# Sequence changes in a minibinder against an AmmeMemoRadiSam system radical SAM enzyme

Target, a bacterial AmmeMemoRadiSam system radical SAM enzyme: MRHEAWLYEAYPDGRVRCHLCGHHCWISEGKEGVCRVRKNVGGSLYTLSYGQIISQHIDPIEKKPLYHFYPGTTAYSIATLGCNFRCRWCQNWQISQIEHGQRLVADREVTPEQIVAAAQYAGSRSIAYTYTEPTIFFEYAYDTARLAHTAGLANVYVTNGYMNEDMLSVFRPYLDAANVDLKAFRDKTYQRYVGARLQPVLDSLVRMKQLGIWLEVTTLVIPGLNDDPGELRDVATFVARELGPDTPWHISRFFPTYQTTDWPSTPVKTLQQAREIGLEEGLHYVYVGNVLEPGSNDTACPNCGRTLIRRYGYAVSVDGIQEGCCVDCGTIVAGVGMTAGSGRN

Starting minibinder: MKFNFRKLSEEEFEKILDEFEKIAKEQLSKGIPLKPQDALFIFLQLVFKKSGIKAPEEDKDKLYKELRKFFKENGKNPVDREAYREFLEKYFS

Predicted complex (target, then binder):
């Protein structure tokens, strides 16, 4: 099924300019953008991924990660092929790093209505647009999110943040939350290892905050790439000052994959240092992912230290929150849907 | 591989196994498939929390690799209580 893309300009010489993401690709007739799923056909831009769902899963919301967004609920998670980044360490490379002109494998289009119905049947609180890069399947995500919103479901993005402002403006009525990967704080690192630029990600983060979208930020700490303490402090300072001290920062441990199978895993000491830096810069909620030390993923009250949410992997117990507040001191716990009062003492 | 973890009592085994089964049951009741690697990770976090054992994270990582190997090589289902008990007996008794 051919679907005309949104957010592009057509030019008299037969080229189009895509404005969906931060690449702003010039695309000649018969060619595809960096993402490999937006193609110029006859001077018009078409999305090749609409309804081409290659992954559907029921996930804990914590797996996105979103720790301060309806904790303990599930998200019905979907993806199509392709990505606008070329990360050498991509955890989902088999579906994100496709070839130019690669045939899409889905036999039939999955409709937005079918996704919403599946999410309702699963009892999920939200639909997550994830695994690959949801920015590049925007038209499908928009149609699905609009229907989900009408059905009382939340919509969340798990994204690299490489978005055009116009896309965010159009999507904002239906996008409730996002986990955004802030992969580095050096533009040279983005150019060399990601195939993108830093500033558009930073601009998107600020814009999402201004639009009232609930944000959590993830930094995958990779030894020798972005693990310099000064760089980690620059990340923490940006999050605290530009997004606010209540913005959760997830510091994730790297394990070798894809084009980086010979790179070392992140030393736990490095992750602990990054967490200390985040707290020193004034962040209230800093989490260390993929470590076995108990309590590293628990939510503590920023005022009194009371454990509010206990976590074991993605399993949660919400014990310290009543009506969105710490049960011991009454401090408001930042987030959305932090009203679960079913925890046990 | 051998580790120098303190010996856990049978009572400690049962408390760990009971709590893990409770967590697993709650996840499954929510319709969340319990993937093997997630289940094993949750289990070890619980072991270290309930035991109070202090160990370098490097040793914990090695134990996690042993647990994954144990379950993979023996074809164990990640909700098999006795598989987890057998593992505890091997490394903590």
């Amino acid at each position: 099924m051919r679907h005309e893309a949104w957010l592009y300009e057509a030019y008299p010489d037969g080229r189009v300019r895509c404005h969906l993401c931060g690449h702003h690709c010039w695309i000649s007739e018969g060619k595809e953008g960096v993402c490999r799923v937006r193609k110029n056909v006859g001077g018009s831009l078409y999305t090749l991924s609409y309804g081409q769902i290659i992954s559907q899963h029921i996930d804990p919301i914590e797996k996105k990660p979103l720790y301060h967004f309806y904790p303990g609920t599930t998200a019905y998670s979907i993806a199509t092929l392709g990505c606008n980044f070329r990360c050498r360490w991509c955890q989902n490379w088999q579906i994100s790093q496709i070839e130019h002109g690669q045939r899409l494998v889905a036999d039939r289009e999955v409709t937005p209505e079918q996704i919403v119905a599946a999410a309702q049947y699963a009892g999920s609180r939200s639909i997550a647009y994830t695994y690959t890069e949801p920015t590049i399947f925007f038209e499908y995500a928009y149609d699905t999110a609009r229907l989900a919103h009408t059905a009382g479901l939340a919509n969340v993005y798990v994204t690299n943040g490489y978005m055009n402002e116009d896309m965010l403006s159009v999507f904002r009525p239906y996008l409730d939350a996002a986990n955004v990967d802030l992969k580095a704080f050096r533009d040279k690192t983005y150019q060399r290892y990601v195939g993108a630029r830093l500033q558009p990600v930073l601009d998107s983060l600020v814009r999402m905050k201004q639009l009232g979208i609930w944000l959590e930020v993830t930094t995958l700490v990779i030894p020798g790439l972005n693990d310099d303490p000064g760089e980690l402090r620059d990340v923490a300072t940006f999050v605290a000052r530009e997004l606010g001290p209540d913005t959760p920062w997830h510091i994730s441990r790297f394990f070798p994959t894809y084009q980086t199978t010979d790179w070392p895993s992140t030393p736990v000491k490095t992750l602990q240092q990054a967490r200390e830096i985040g707290l020193e810069e004034g962040l209230h909620y800093v989490y260390v992912g993929n470590v076995l030390e108990p309590g590293s993923n628990d939510t503590a009250c920023p005022n009194c230290g009371r454990t509010l949410i206990r976590r074991y992997g993605y399993a949660v117990s919400v014990d310290g929150i009543q009506e969105g507040c710490c049960v011991d001191c009454g401090t408001i716990v930042a987030g959305v849907g932090m009203t679960a009062g079913s925890g046990r003492n | 591989m051998k580790f120098n973890f303190r010996k856990l009592s049978e009572e400690e085994f049962e408390k760990i196994l009971d709590e893990f089964e409770k967590i697993a049951k709650e996840q499954l009741s929510k319709g969340i498939p319990l993937k093997p690697q997630d289940a094993l990770f949750i289990f070890l976090q619980l072991v270290f929390k309930k035991s109070g054992i202090k160990a370098p994270e490097e040793d914990k990582d090695k134990l996690y690799k042993e647990l994954r190997k144990f379950f993979k090589e023996n074809g164990k289902n990640p909700v098999d209580r006795e598989a987890y008990r057998e593992f505890l007996e091997k490394y903590f008794s």

All structures and outcomes described here are computed predictions, and none has been measured.

1. The first mutant changes binder glutamate 57 to serine in the starting design, the initial running best. From helix 3, Glu57 touches target Val268 and Leu292 and hydrogen-bonds to the backbone of Leu292 and Glu293, close to the latter's negative charge. With serine in place, the binder is predicted to bind about equally well. Ser57 keeps only the Val268 contact, so a small, uncharged side chain may relieve enough crowding and repulsion to offset the lost bonds.

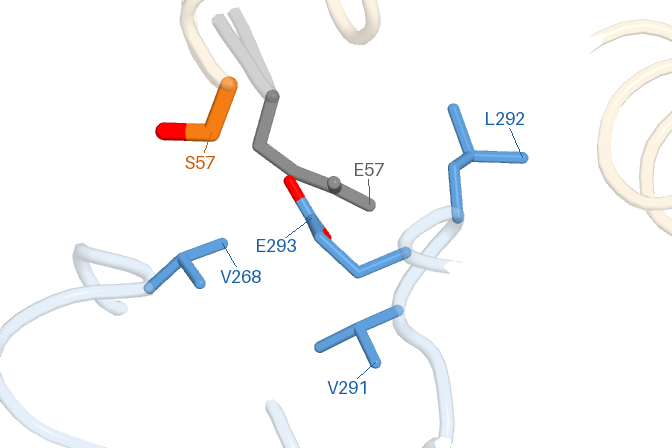
Glutamate 57 to serine, with the old side chain gray, the new one orange, and target Val268, Leu292 and Glu293 blue. These views use one predicted model apiece and draw its polar contacts as dashes; the text goes by what most predictions agree on, which may be fewer bonds.

2. This mutant changes binder lysine 22, glutamine 45 and aspartate 61 to glutamate. Lys22 in helix 1 has no lasting target contact, while Asp61 in helix 3 forms a salt bridge with target Arg253. Gln45 in helix 2 touches target Leu292 and hydrogen-bonds to the backbone of Val291 and Gly313. Relative to the running best, the changes make the modelled interaction far weaker. No reliable binding position emerges. Glu45 cannot donate hydrogen bonds as glutamine does, a possible cause that is not isolated here.

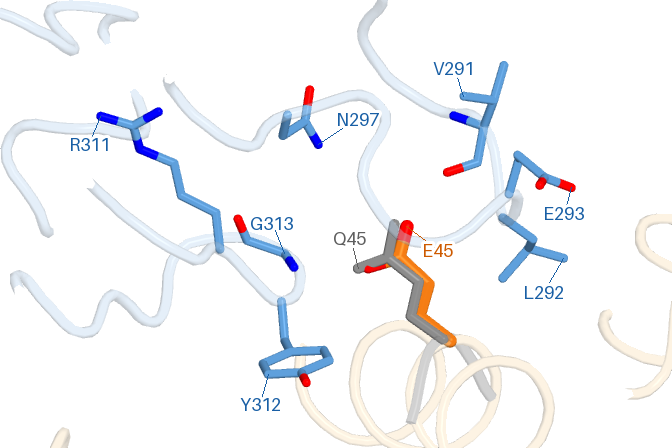
Glutamine 45 to glutamate, overlaid on the earlier pose, with target Val291, Leu292 and Gly313.

3. Binder isoleucine 32, a loop residue resting against target Pro60 and Thr74, changes to glutamate. If this change is introduced, the predicted result is severely impaired binding. The binder's placement becomes uncertain, probably because a carboxylate is costly to bury against a largely nonpolar patch.

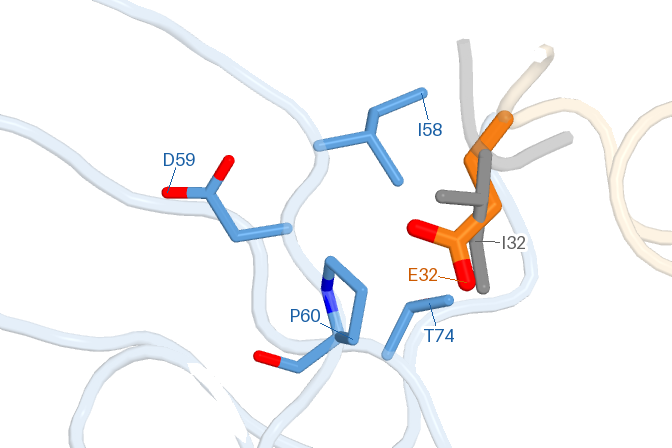
Isoleucine 32 to glutamate, with target Ile58, Asp59, Pro60 and Thr74.

4. Binder helix 2 takes three changes: aspartate 38 to leucine, phenylalanine 41 to valine and glutamine 45 to arginine. Asp38 forms a salt bridge with target Lys63 and touches Tyr314, Phe41 covers target Asn290, Val291 and Leu292, and Gln45 bonds to the target backbone. Predicted affinity turns out much lower. The complex is too uncertain to assign contacts. A lost charge pair, a missing ring or a buried arginine could each contribute.

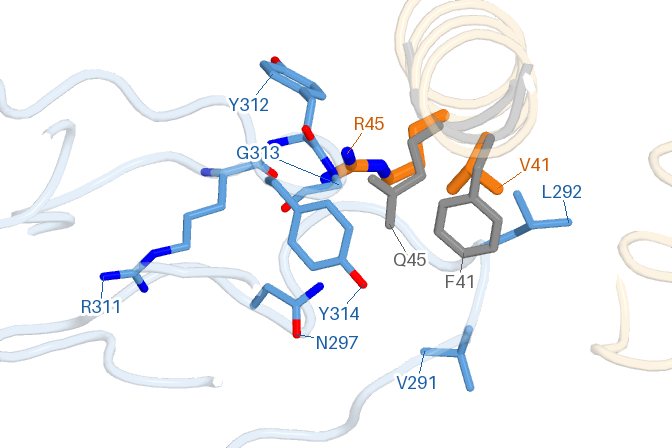
Glutamine 45 to arginine and phenylalanine 41 to valine, overlaid on the earlier pose, with target Val291, Leu292 and Tyr312.

5. Binder isoleucine 42, which meets target Tyr312 from helix 2, changes to leucine. Compared with the running best, this is predicted to reduce affinity. Leu42 still meets Tyr312, and binder Ile23 gains contact with target Ala315, so the contacts do not explain the loss. Isoleucine's branching may simply fit better.

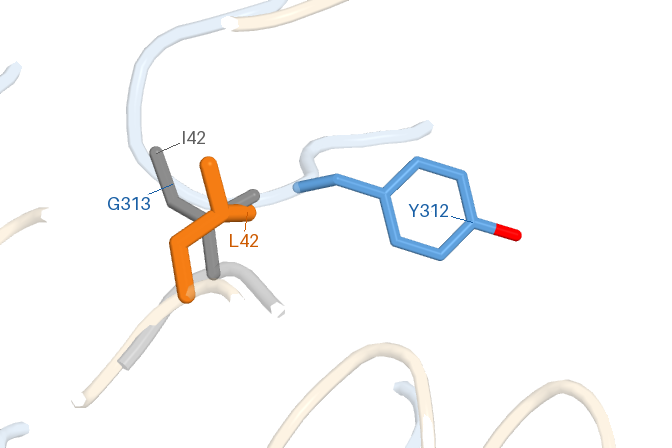
Isoleucine 42 to leucine, with target Tyr312 and Gly313.

6. This mutant changes binder aspartate 38 to isoleucine, glutamate 57 to phenylalanine and aspartate 61 to phenylalanine. The original acids engage target Lys63, the Leu292 and Glu293 backbone, and Arg253, respectively. With these changes in place, the binder is expected to bind far worse. It cannot be placed on the target with confidence. Replacing several polar interactions with hydrophobic bulk is a plausible cause, though no single change can be blamed.

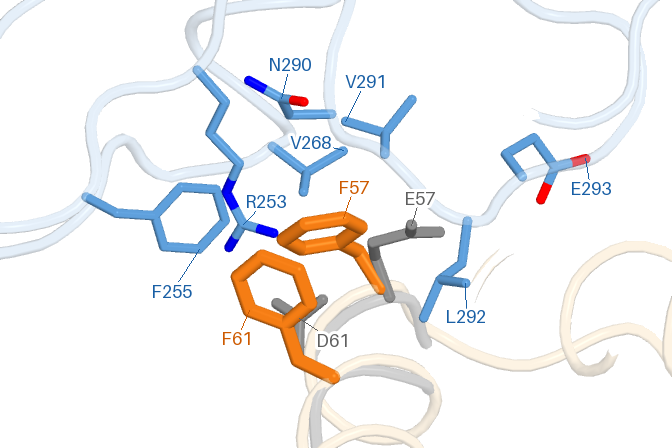
Glutamate 57 and aspartate 61 to phenylalanine, overlaid on the earlier pose, with target Arg253, Val268, Leu292 and Glu293.

7. Binder isoleucine 23, in helix 1 and lying against target Tyr312, changes to threonine. The change makes the computed interaction weaker than that of the running best. Thr23 only grazes the ring, which suggests that a smaller, more polar side chain leaves Tyr312 poorly covered.

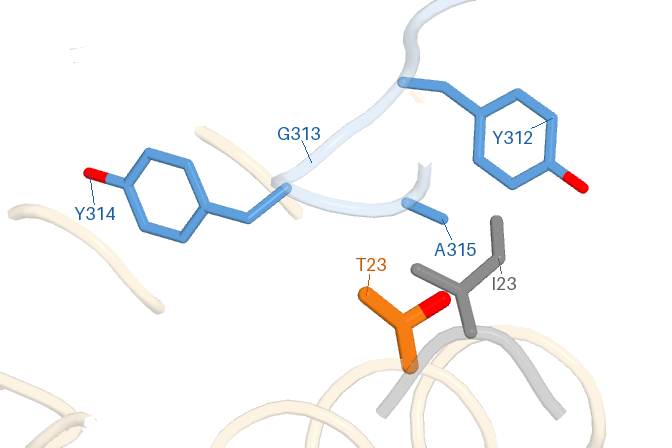
Isoleucine 23 to threonine, with target Tyr312, Tyr314 and Ala315.

8. Binder glutamate 57, which bonds to the backbone of target Leu292 and Glu293, changes to leucine. If leucine is introduced, the prediction is impaired binding. Leu57 touches only target Val268, and binder Gln45 loses its hydrogen bond to target Val291. Leucine gives up the same glutamate contacts as serine, so its greater bulk may account for the difference.

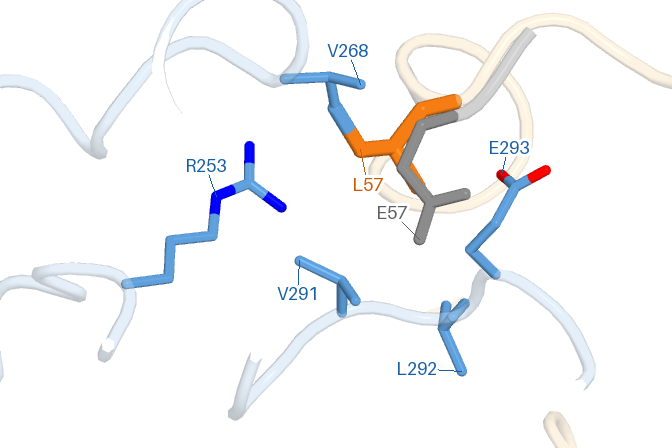
Glutamate 57 to leucine, with target Arg253, Val268, Leu292 and Glu293.

9. Binder leucine 46, another helix 2 neighbor of target Tyr312, changes to tryptophan. Modelled affinity following this change turns out far lower. Trp46 still contacts Tyr312, but binder Ile23 no longer does. The large indole probably disrupts the cluster of aliphatic side chains around the tyrosine.

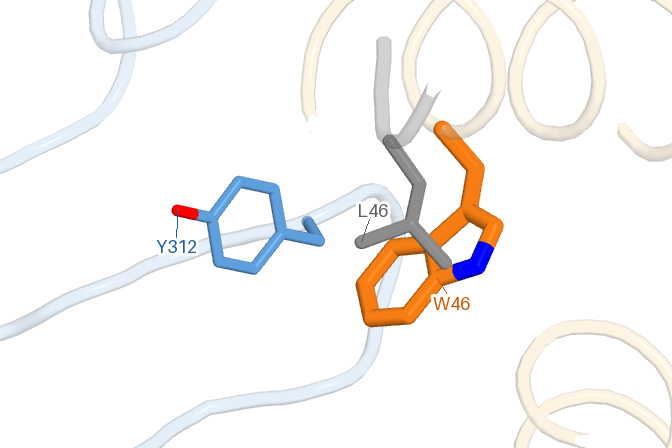
Leucine 46 to tryptophan, with target Tyr312.

10. Binder glutamate 57, beside target Val268, Leu292 and Glu293, changes to glutamine. Against the running best, this is predicted to reduce affinity. Gln57 retains the Val268 contact but neither backbone hydrogen bond. Together with the serine and leucine mutants, this suggests that a larger side chain here is worthwhile only if it makes polar contacts.

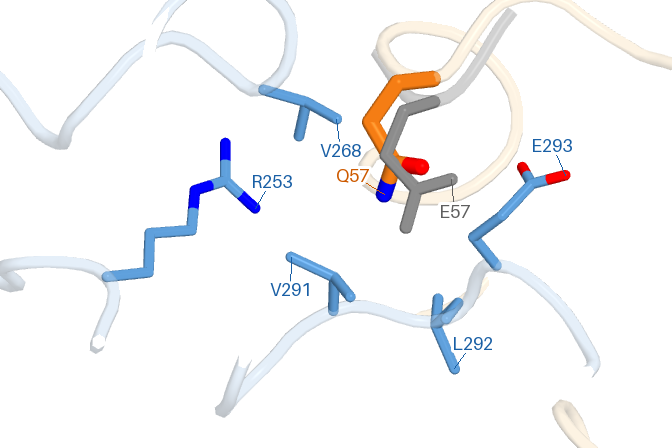
Glutamate 57 to glutamine, with target Arg253, Val268, Leu292 and Glu293.

11. This mutant changes binder leucine 28 to glutamate, isoleucine 32 to valine and glutamine 45 to leucine. Leu28 in helix 1 has no persistent target contact, Ile32 touches target Pro60 and Thr74, and Gln45 bonds to the backbone of target Val291 and Gly313. With all three in place, the binder is predicted to bind better, and this mutant becomes the running best. Val32 adds contacts with target Ile58 and Asp59, Leu45 lies against target Leu292, Pro294 and Tyr312, and Glu28 stays off the interface. Binder Lys60 also gains a hydrogen bond to the target Leu292 backbone. Better nonpolar packing may outweigh the lost glutamine bonds, but the individual contributions cannot be separated.

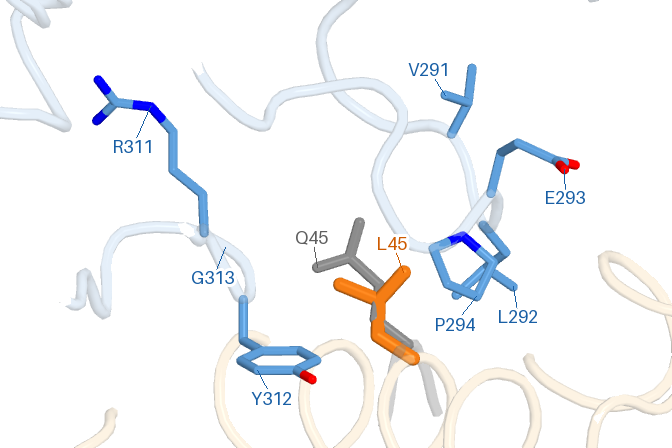
Glutamine 45 to leucine, with target Val291, Leu292, Pro294, Tyr312 and Gly313.

12. Binder aspartate 38, which pairs with target Lys63 and touches Tyr314, changes to tyrosine. Relative to the new running best, this makes the predicted interaction weaker. Tyr38 touches both target residues but forms no salt bridge, implying that packing does not make up for the negative charge.

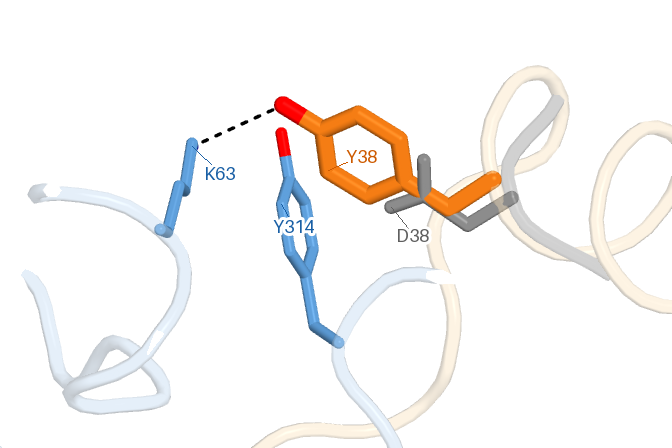
Aspartate 38 to tyrosine, with target Lys63 and Tyr314.

13. Binder phenylalanine 41, whose ring spans target Asn290, Val291 and Leu292, changes to leucine. If this change is introduced, the computed verdict is a large impairment of binding. Leu41 makes only a glancing contact with Leu292. Hydrophobicity alone appears insufficient without the reach and flat face of the ring.

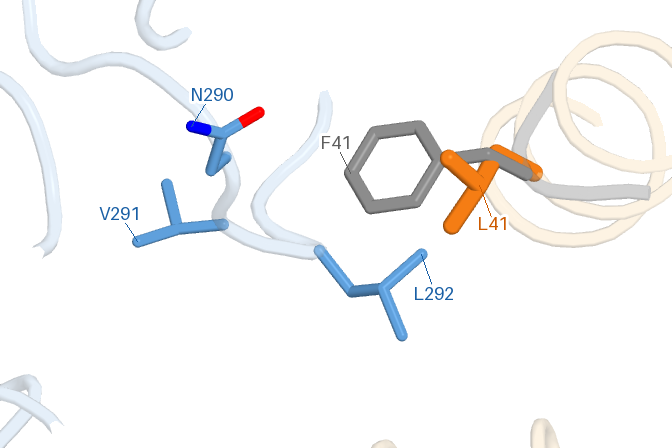
Phenylalanine 41 to leucine, with target Asn290, Val291 and Leu292.

14. Binder aspartate 61, the salt bridge partner of target Arg253, changes to alanine. Predicted affinity turns out essentially unchanged, and the running best keeps Asp61. Ala61 has no stable target contact, while binder Lys30 picks up one with target Gly343. The bridge seems to add little, perhaps because water competes for both charges.

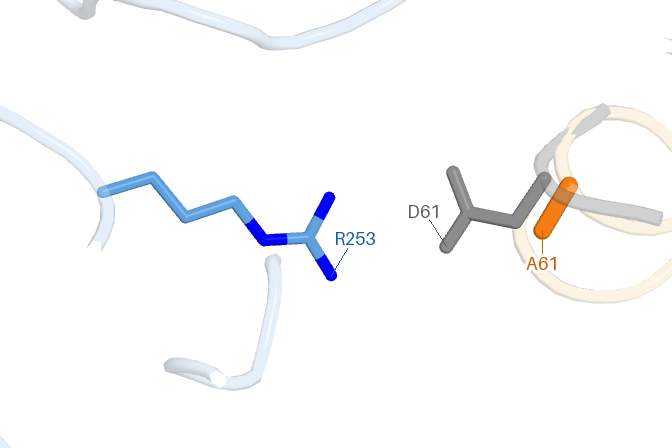
Aspartate 61 to alanine, with target Arg253.

15. Binder lysine 49 changes to alanine. In helix 2, Lys49 touches target Pro294 and Tyr312 and lies near the positive charge of Arg310. The change is predicted to enhance affinity and is carried into the running best. Ala49 keeps both packing contacts, while binder Ile23 gains target Ala315 and binder Gln27 gains target Tyr314. Removing the repulsion and the long side chain may let the helices settle closer to the target.

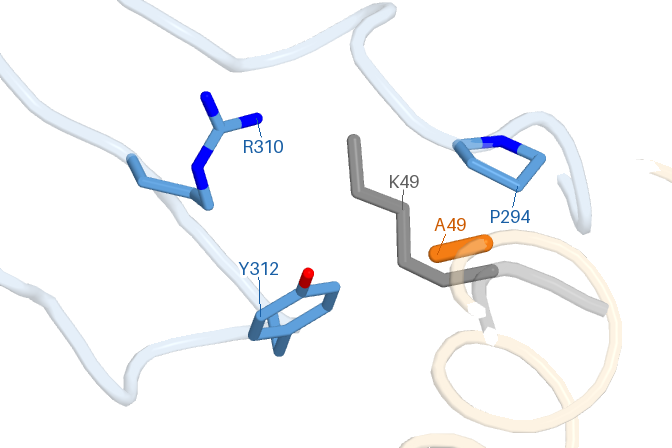
Lysine 49 to alanine, with target Pro294, Arg310 and Tyr312.

16. Binder glutamine 27, which contacts target Tyr314 and Ala315 from helix 1, changes to phenylalanine. With the ring in place, the binder is expected to bind about the same, so the running best stands. Phe27 adds target Pro60, and binder Lys30 reaches target Thr74. However, binder Ile23 loses target Tyr312, and binder Val32 loses target Asp59 and Thr74. The gains and losses plausibly cancel.

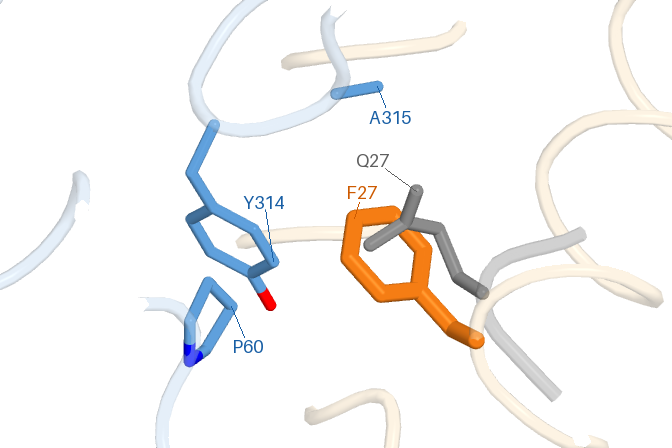
Glutamine 27 to phenylalanine, with target Pro60, Tyr314 and Ala315.

The overall best is mutant 15, which carries leucine 28 to glutamate, isoleucine 32 to valine, glutamine 45 to leucine and lysine 49 to alanine. It is predicted to bind far better than the starting design, with a confidently modelled interface.

Final sequence: MKFNFRKLSEEEFEKILDEFEKIAKEQESKGVPLKPQDALFIFLLLVFAKSGIKAPEEDKDKLYKELRKFFKENGKNPVDREAYREFLEKYFS

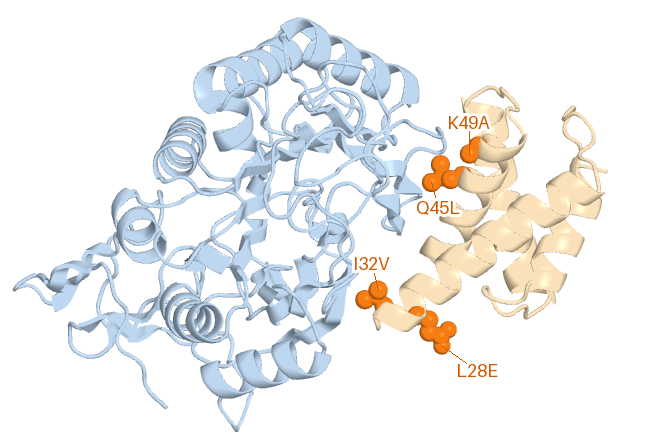
The whole final complex, with the target pale blue, the binder pale orange and side chains that differ from the start as orange spheres.

The predictions favor a closely fitted nonpolar surface over target Leu292, Pro294 and Tyr312. On the binder, this means an aromatic ring at position 41, isoleucine at 23 and 42, leucine at 46, and a small, uncharged residue at 49 near target Arg310. Leucine at 45 and valine at 32, the latter on the separate patch around target Pro60, are favored as part of a combined change.

Among the binder's polar positions, the predictions favor an acid at 38 opposite target Lys63, and glutamate or serine at 57 over leucine or glutamine. Position 61 tolerates alanine, and position 27 tolerates phenylalanine. The changes to avoid are a negative charge at 32, smaller side chains at 23 or 41, a bulky ring at 46, and wholesale replacement of the interface acids with hydrophobic residues.